# A nanobody against a Cystobacterineae carrier domain-containing protein

Target, the carrier domain-containing protein: MELNERIGKALRAAGMEDVPRSTSEPLAAYGMDSLLMVLSVAALEKEFSLRISGHEFSESSFESLDTLARWLRRLGAT

Starting nanobody, numbered sequentially along its chain: QVQLQESGGGLVQAGGSLRLSCVASGRSISGDTMVWFRQAPGKERKFVAAIMGSKTRYAESVKGRFTISRDNAKNTVHLQMNSLKPEDTAVYYCHSIDLETWRTYWGKGTQVTVSS

Structure prediction before any mutation:
Amino acid sequence: MELNERIGKALRAAGMEDVPRSTSEPLAAYGMDSLLMVLSVAALEKEFSLRISGHEFSESSFESLDTLARWLRRLGAT
Amino acid sequence: QVQLQESGGGLVQAGGSLRLSCVASGRSISGDTMVWFRQAPGKERKFVAAIMGSKTRYAESVKGRFTISRDNAKNTVHLQMNSLKPEDTAVYYCHSIDLETWRTYWGKGTQVTVSS
């Protein structure tokens, strides 16, 4: 399964029902806010079997699917 | 030892109401993000509702019918479920996310069955 497809699965599990198809679109336009971001971190940890520490958490990582994918790759997601 | 215990499930006719409670012990959940999930037989666990401080979020299928709330004095989160439908039949799970440590906790679940 492609990385962006797995990210989309995790975001839907976190409660983002309309995940953008374009990877550069701002996630804020699709309902990303501080609450959904917290839910998404928990869902991404489960999907990718990662432990995301508080100092690695950045609101800028959640700007788009592109930024989120790059951040997750830095954390070891494949 | 942190524990989450759900209650308030049961059998109800379509159109009826139930109020679920999730009581936490072993730590305060006042600073946590609290979440309700549900799992129908043979299906994956799905998001229902969440609360963080004063912010709430709902799955589209429950908006306008379900209300999540928190009673910090009782270390409890509630899910008020109105206008229930047979599609709401599931085991409902309470989930907490500790925003300081990012540890998470799950309750054991409570069964909700909505008959037509």

All structures and binding effects here are computed rather than measured, and they may be mistaken.

## CDR2 and CDR3 across the target surface

Trial 1. What happens when the binder takes R57L in CDR2?

Prediction: a large loss. Binder R57 hydrogen-bonds to the backbone of target loop residues G15 and G31 and rests against target L35 and L36. With leucine, no reliable pose emerges. Leucine can pack, but its side chain cannot donate hydrogen bonds, so the swap probably removes an anchor.

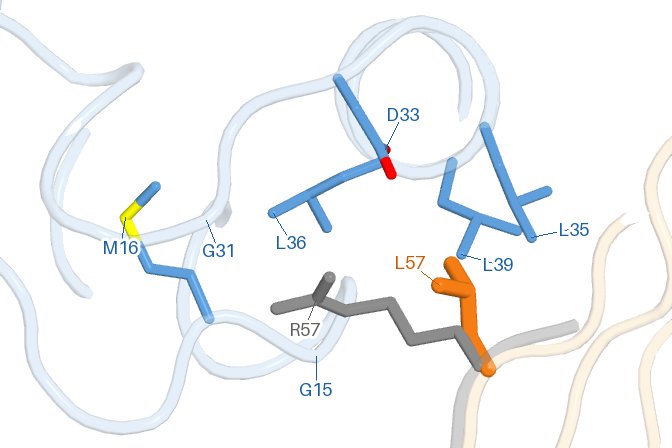
R57L laid onto the parent's pose near target G15, G31, L35 and L36, with the old side chain gray, the new one orange and target residues blue. Throughout, dashed lines are the polar contacts of just the one model drawn; the text counts only contacts that most of the models share.

Trial 2. How does the binder fare with smaller side chains in both CDR2 and CDR3, M52T/I97V?

Prediction: the pair brings a large loss. In the parent sequence, M52 lies against target S34 and L35, and I97 against target V38. The variant cannot be placed with confidence. The shorter side chains may fail to reach this helix, although neither swap can be blamed alone.

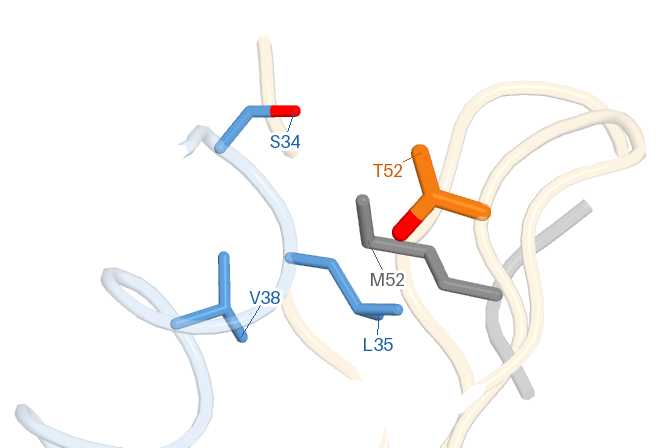
The M52T swap beside target S34, L35 and V38.

Trial 3. What follows from W102M, which trades a rigid CDR3 ring system for a flexible chain?

Prediction: a gain, and W102M joins the parent sequence. Tryptophan touches target V38, V41 and G54, whereas methionine keeps V41 and reaches target S53 and F57. A flexible hydrophobic chain may fit more easily between the helix and the neighbouring loop. The gain comes even though binder R103 now sits near the similarly charged target R51.

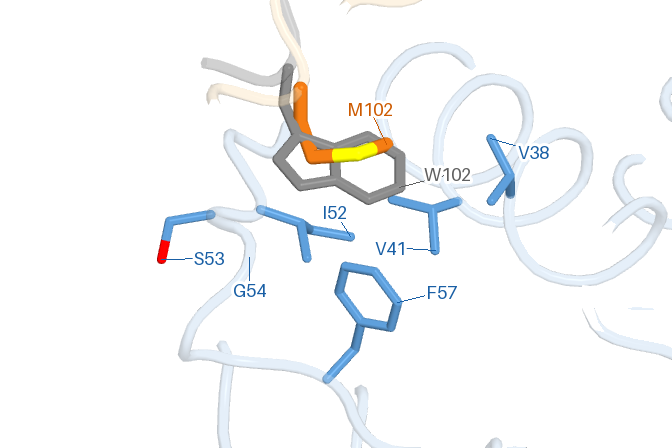
W102M among target V38, V41, S53, G54 and F57.

Trial 4. Tyrosine can both pack and form hydrogen bonds, so what does R57Y do?

Prediction: the loss is large. The parent's arginine bonds to the backbone of target G15 and G31 while touching L36, and the variant has no dependable pose. A hydroxyl on a stiff ring seems a poor substitute for a charged, flexible side chain with several donors.

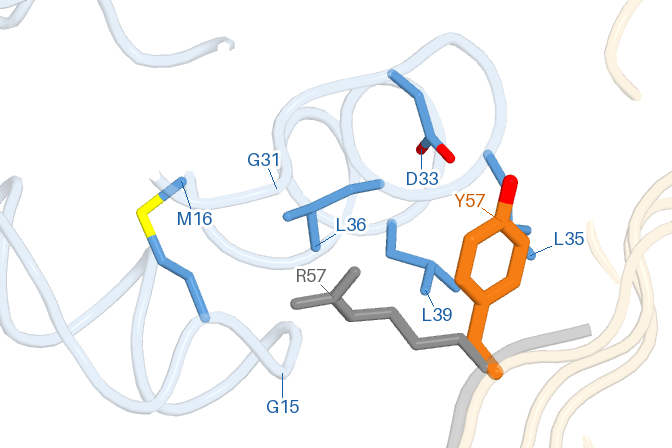
R57Y overlaid on the parent's pose, with target G15, G31, L35 and L36.

## CDR1 and CDR2 near target L35 and E17

Trial 5. In CDR1, T33V replaces a hydroxyl with a methyl group. Does the target notice?

Prediction: this swap yields a gain and is carried forward. Binder T33 contacts target V38, while V33 contacts both L35 and V38. Valine has nearly the shape of threonine, so the likely benefit is a fully nonpolar surface against these hydrophobic helix residues, with little added bulk.

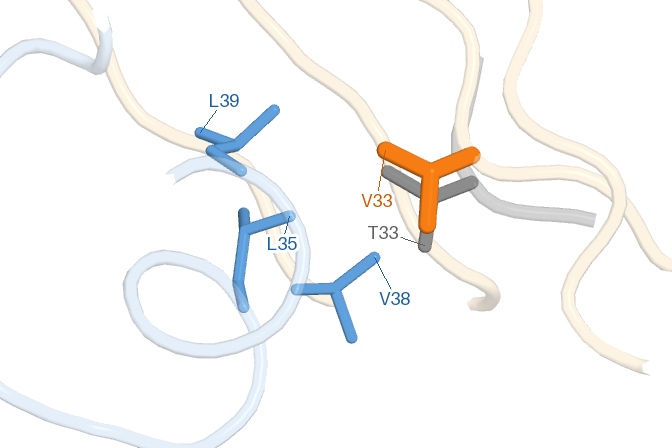
T33V next to target L35, V38 and L39.

Trial 6. What about A59N, at the edge of the binder's CDR2?

Prediction: a loss, so alanine stays. Either residue only grazes target E17, which explains little. Elsewhere, binder F47 loses contact with target A14, and binder I97 with target L39. Asparagine may therefore act indirectly, by shifting how the binder sits.

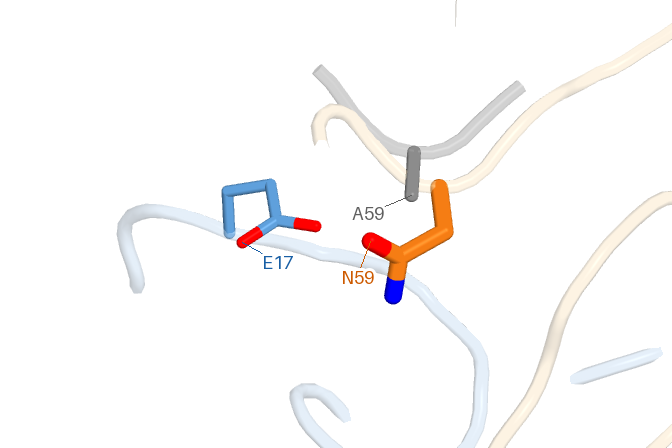
A59N alongside target E17.

Trial 7. How does an aromatic ring at binder position 33, V33F, compare with valine?

Prediction: it causes a large loss. Valine nestles against target L35 and V38, but with phenylalanine no convincing complex is found. Both are hydrophobic, which suggests that the ring is too big for the space beside the helix.

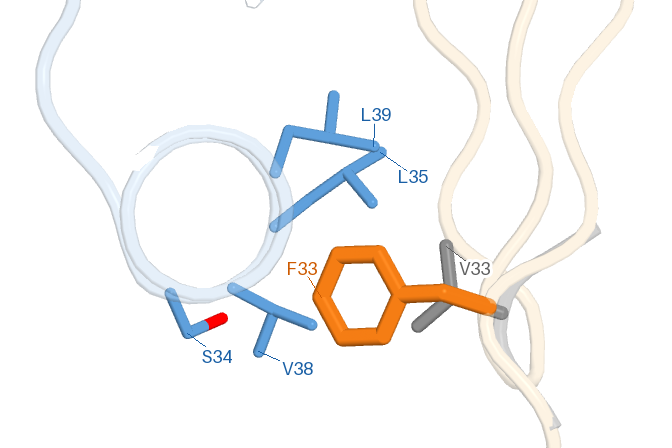
V33F placed on the parent's pose, near target S34, L35, V38 and L39.

Trial 8. Where does K55Y in CDR2 leave the design?

Prediction: with a large loss. Binder K55 makes a hydrogen bond to target S34, and the tyrosine variant has no trustworthy pose. Lysine's flexible chain may deliver a donor to the serine in a way that a rigid ring cannot.

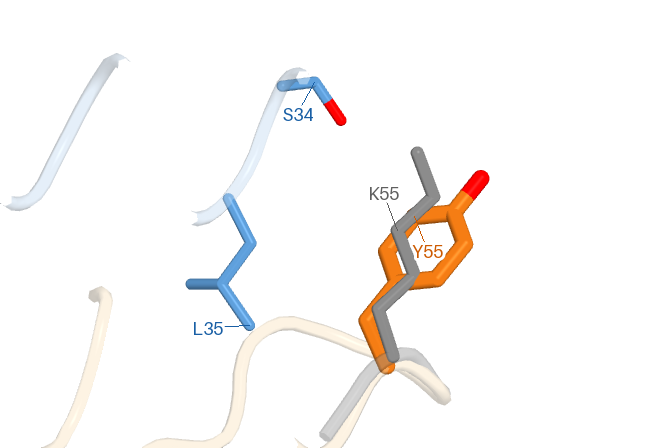
K55Y superimposed on the parent's pose, beside target S34 and L35.

## CDR3 along the target helix

Trial 9. What comes of the double CDR3 swap L99Y/T101Q?

Prediction: together they produce a large loss. Binder Y99 still lies against target V38, as leucine does. T101 brushes target R51, whereas Q101 has no lasting contact, and binder M102 picks up target A42. These modest changes do not explain so large a loss or show which swap is responsible.

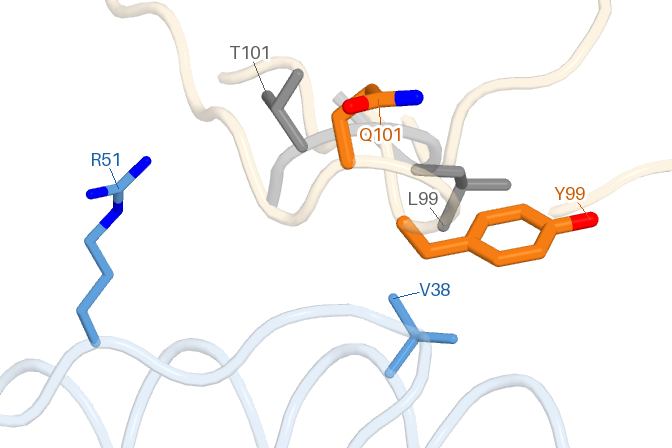
L99Y/T101Q with target V38 and R51.

Trial 10. Leucine and isoleucine are isomers. Does I97L matter?

Prediction: it does, and the result is a large loss. Binder I97 meets target V38, L39 and A42, while L97 retains only V38. Moving the branch one carbon outward apparently spoils the fit across neighbouring turns of the helix. Side chains of equal size and similar hydrophobicity need not be interchangeable.

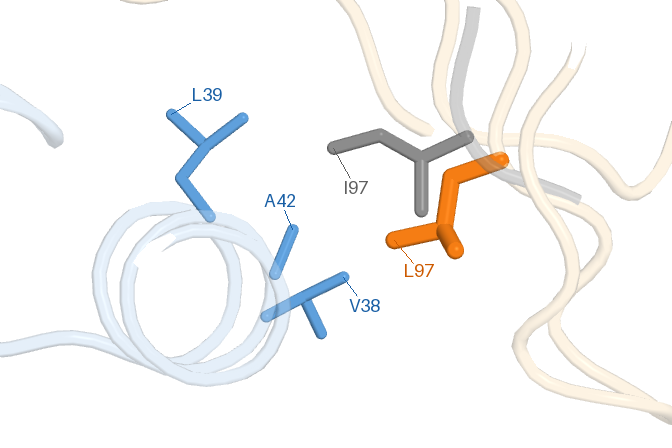
I97L facing target V38, L39 and A42.

Trial 11. Suppose two polar CDR3 residues are lengthened, D98E/T104Q. What then?

Prediction: a gain, and both swaps enter the parent sequence. Binder position 98 has no persistent target contact before or after. T104 only skims target A42, but Q104 packs against it and hydrogen-bonds to target E45. Binder M102 also adds contacts with target V38 and A42. Glutamine's longer reach is a plausible cause, though its effect is not separated from that of D98E.

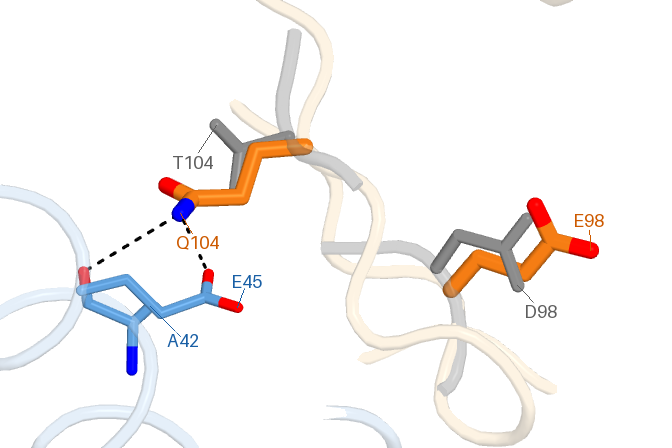
D98E/T104Q with target A42 and E45.

## The patch around target L35 and the R51–G54 loop

Trial 12. V33I adds a single carbon to the binder. Which way does that go?

Prediction: toward a loss, and valine is kept. Isoleucine touches the same target residues, L35 and V38, so the contacts offer no clear reason. The extra carbon may crowd a space that valine already fills.

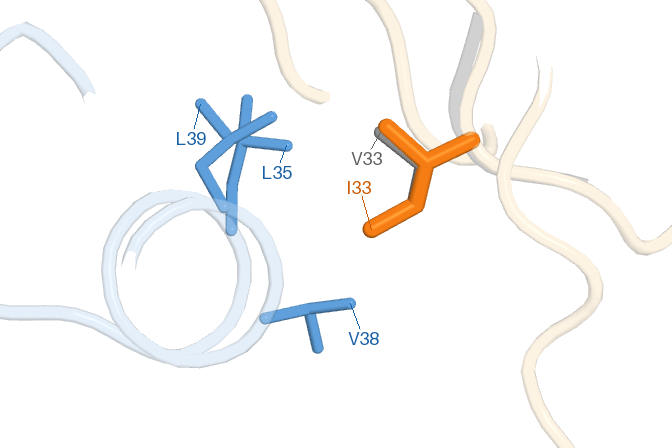
V33I beside target L35, V38 and L39.

Trial 13. How does R57Y behave now that the parent sequence also carries T33V/D98E/T104Q?

Prediction: a large loss again. The binder adopts a different pose, in which Y57 lies against target V41 instead of taking over arginine's contacts with target G15, G31 and L36. This suggests that the arginine helps set the orientation of the whole binder.

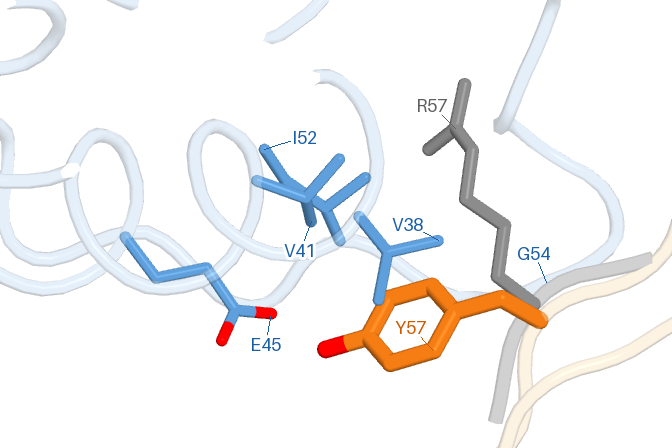
R57Y with the parent binder laid onto the variant's pose, near target V38, V41, E45, I52 and G54.

Trial 14. What is the effect of V33G/T101M, which removes a side chain in CDR1 and lengthens one in CDR3?

Prediction: the combination suffers a large loss. Glycine gives up valine's packing against target L35 and V38. In the current parent sequence, T101 has a backbone hydrogen bond with target R51, whereas M101 merely skirts target R51 through G54. Binder M52 gains target V38 and binder K55 gains target L35, while M102 loses target A42. A gap at position 33 and a loosened CDR3 could both contribute.

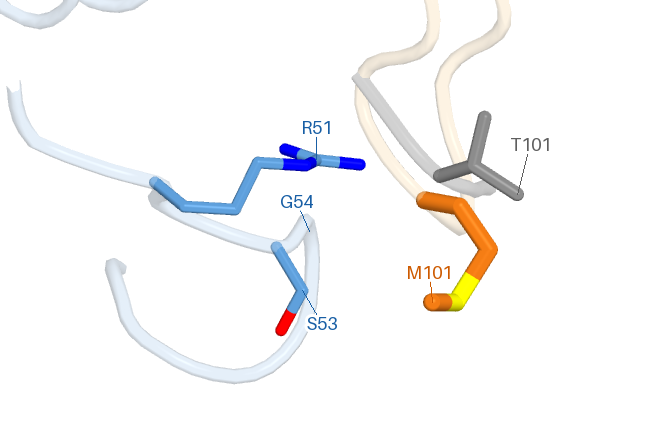
The T101M swap near target R51, S53 and G54.

Trial 15. And V33Y, which gives the binder a ring with a polar tip?

Prediction: a large loss results. Valine's fit against target L35 and V38 gives way to a complex with no settled pose. As with phenylalanine, excess bulk is the likeliest reason, and the hydroxyl offers no apparent compensation.

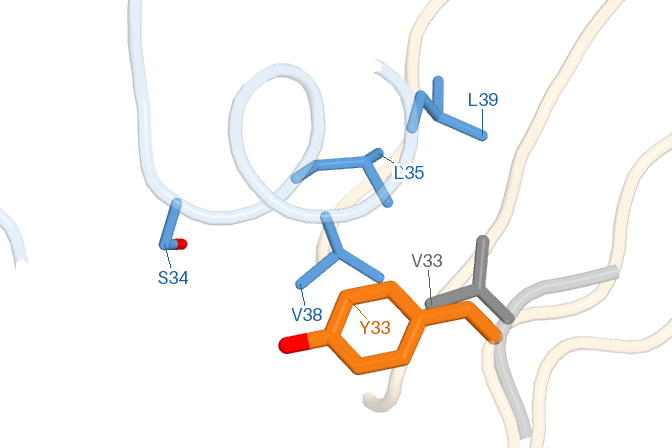
V33Y with target S34, L35, V38 and L39.

Trial 16. What does removing a negative charge from CDR3 with E100Q do?

Prediction: essentially no change, and the parent sequence keeps E100. Both residues form a hydrogen bond from their own backbone to the backbone of target G54. That bond does not use the side chain, which may explain the tolerance. Binder M102 loses its contact with target A42 at no evident cost.

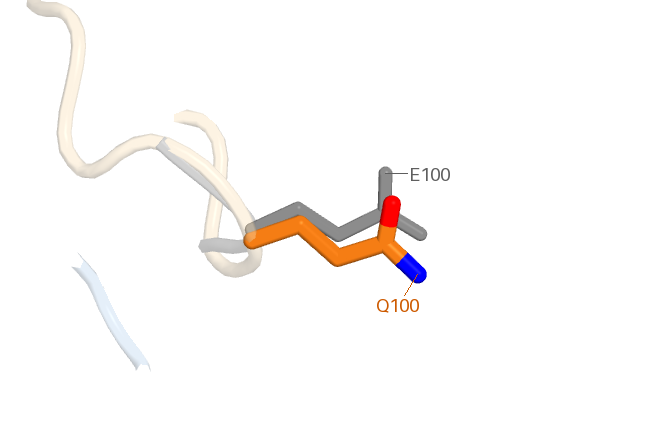
A close view of the binder's E100Q swap.

Trial 17. How does a purely hydrophobic ring do at binder position 57, with R57F?

Prediction: the swap brings a large loss. Arginine's bonds to the backbone of target G15 and G31 disappear and the pose changes, placing the new phenylalanine against target V38, V41 and the target's own F57. Hydrophobic contact elsewhere does not appear to make up for the polar anchor.

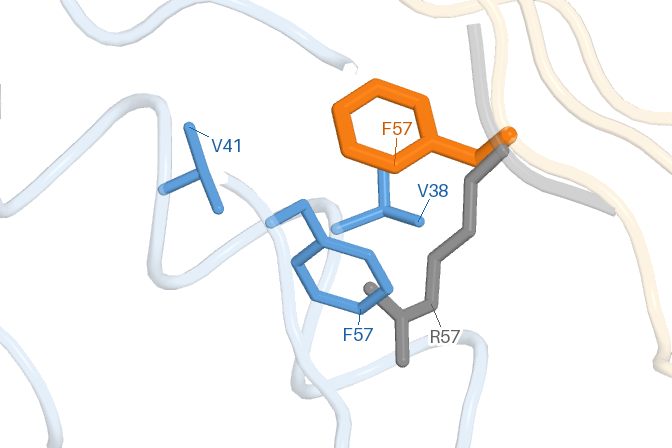
R57F with the parent binder laid onto the variant's pose, beside target V38, V41 and F57.

Trial 18. T56S/T101D trims a CDR2 residue and puts an acid near target R51. What is the outcome?

Prediction: about even, so neither swap is kept. Binder position 56 has only a glancing contact with target L35 either way, and D101 preserves the backbone hydrogen bond with target R51. No salt bridge appears, a reminder that nearby opposite charges do not necessarily pair.

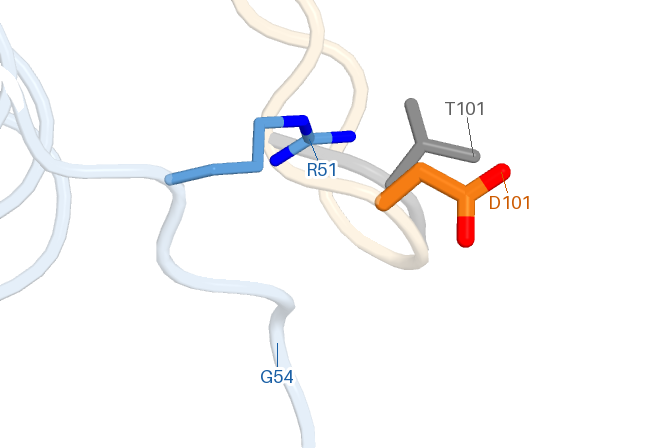
The T101D swap beside target R51 and G54.

## The whole interface

The best design carries T33V/D98E/W102M/T104Q. It shows a large predicted gain over the starting nanobody, and its interface is modelled with confidence.

Its sequence: QVQLQESGGGLVQAGGSLRLSCVASGRSISGDVMVWFRQAPGKERKFVAAIMGSKTRYAESVKGRFTISRDNAKNTVHLQMNSLKPEDTAVYYCHSIELETMRQYWGKGTQVTVSS

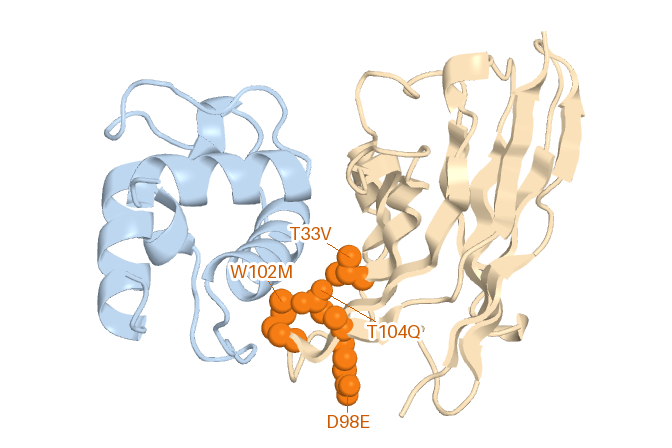
The final complex, with the target pale blue, the binder pale orange and the side chains that differ from the start as orange spheres.

What does this target want from a binder? The predictions favor closely fitted nonpolar side chains over the helical face formed by target L35, V38, L39, V41 and A42. Binder V33, A50, M52, I97, L99 and M102 cover it, along with framework F47. Valine does best among the residues tried at position 33, isoleucine is preferred to leucine at 97, and flexible methionine to tryptophan at 102. F47 and A50 are never varied, and M52 and L99 change only in double swaps, so their individual needs are less certain.

Around that core, the predictions favor polar side chains with reach: arginine at binder position 57 for the backbone of target G15 and G31, lysine at 55 for target S34, and glutamine at 104, introduced together with E98, for target E45. Binder positions 100 and 101 meet target G54 and R51 through backbone hydrogen bonds, and the variants there that keep those bonds come out about even.

The swaps to avoid, by these predictions, are leucine or an aromatic residue at binder position 57, tyrosine at 55, leucine at 97, asparagine at 59, and side chains larger than valine at 33. The pairs M52T/I97V, L99Y/T101Q and V33G/T101M are also disfavored. Overall, predicted binding is best when the hydrophobic core matches the shape of the helix and the polar anchors around it stay in place.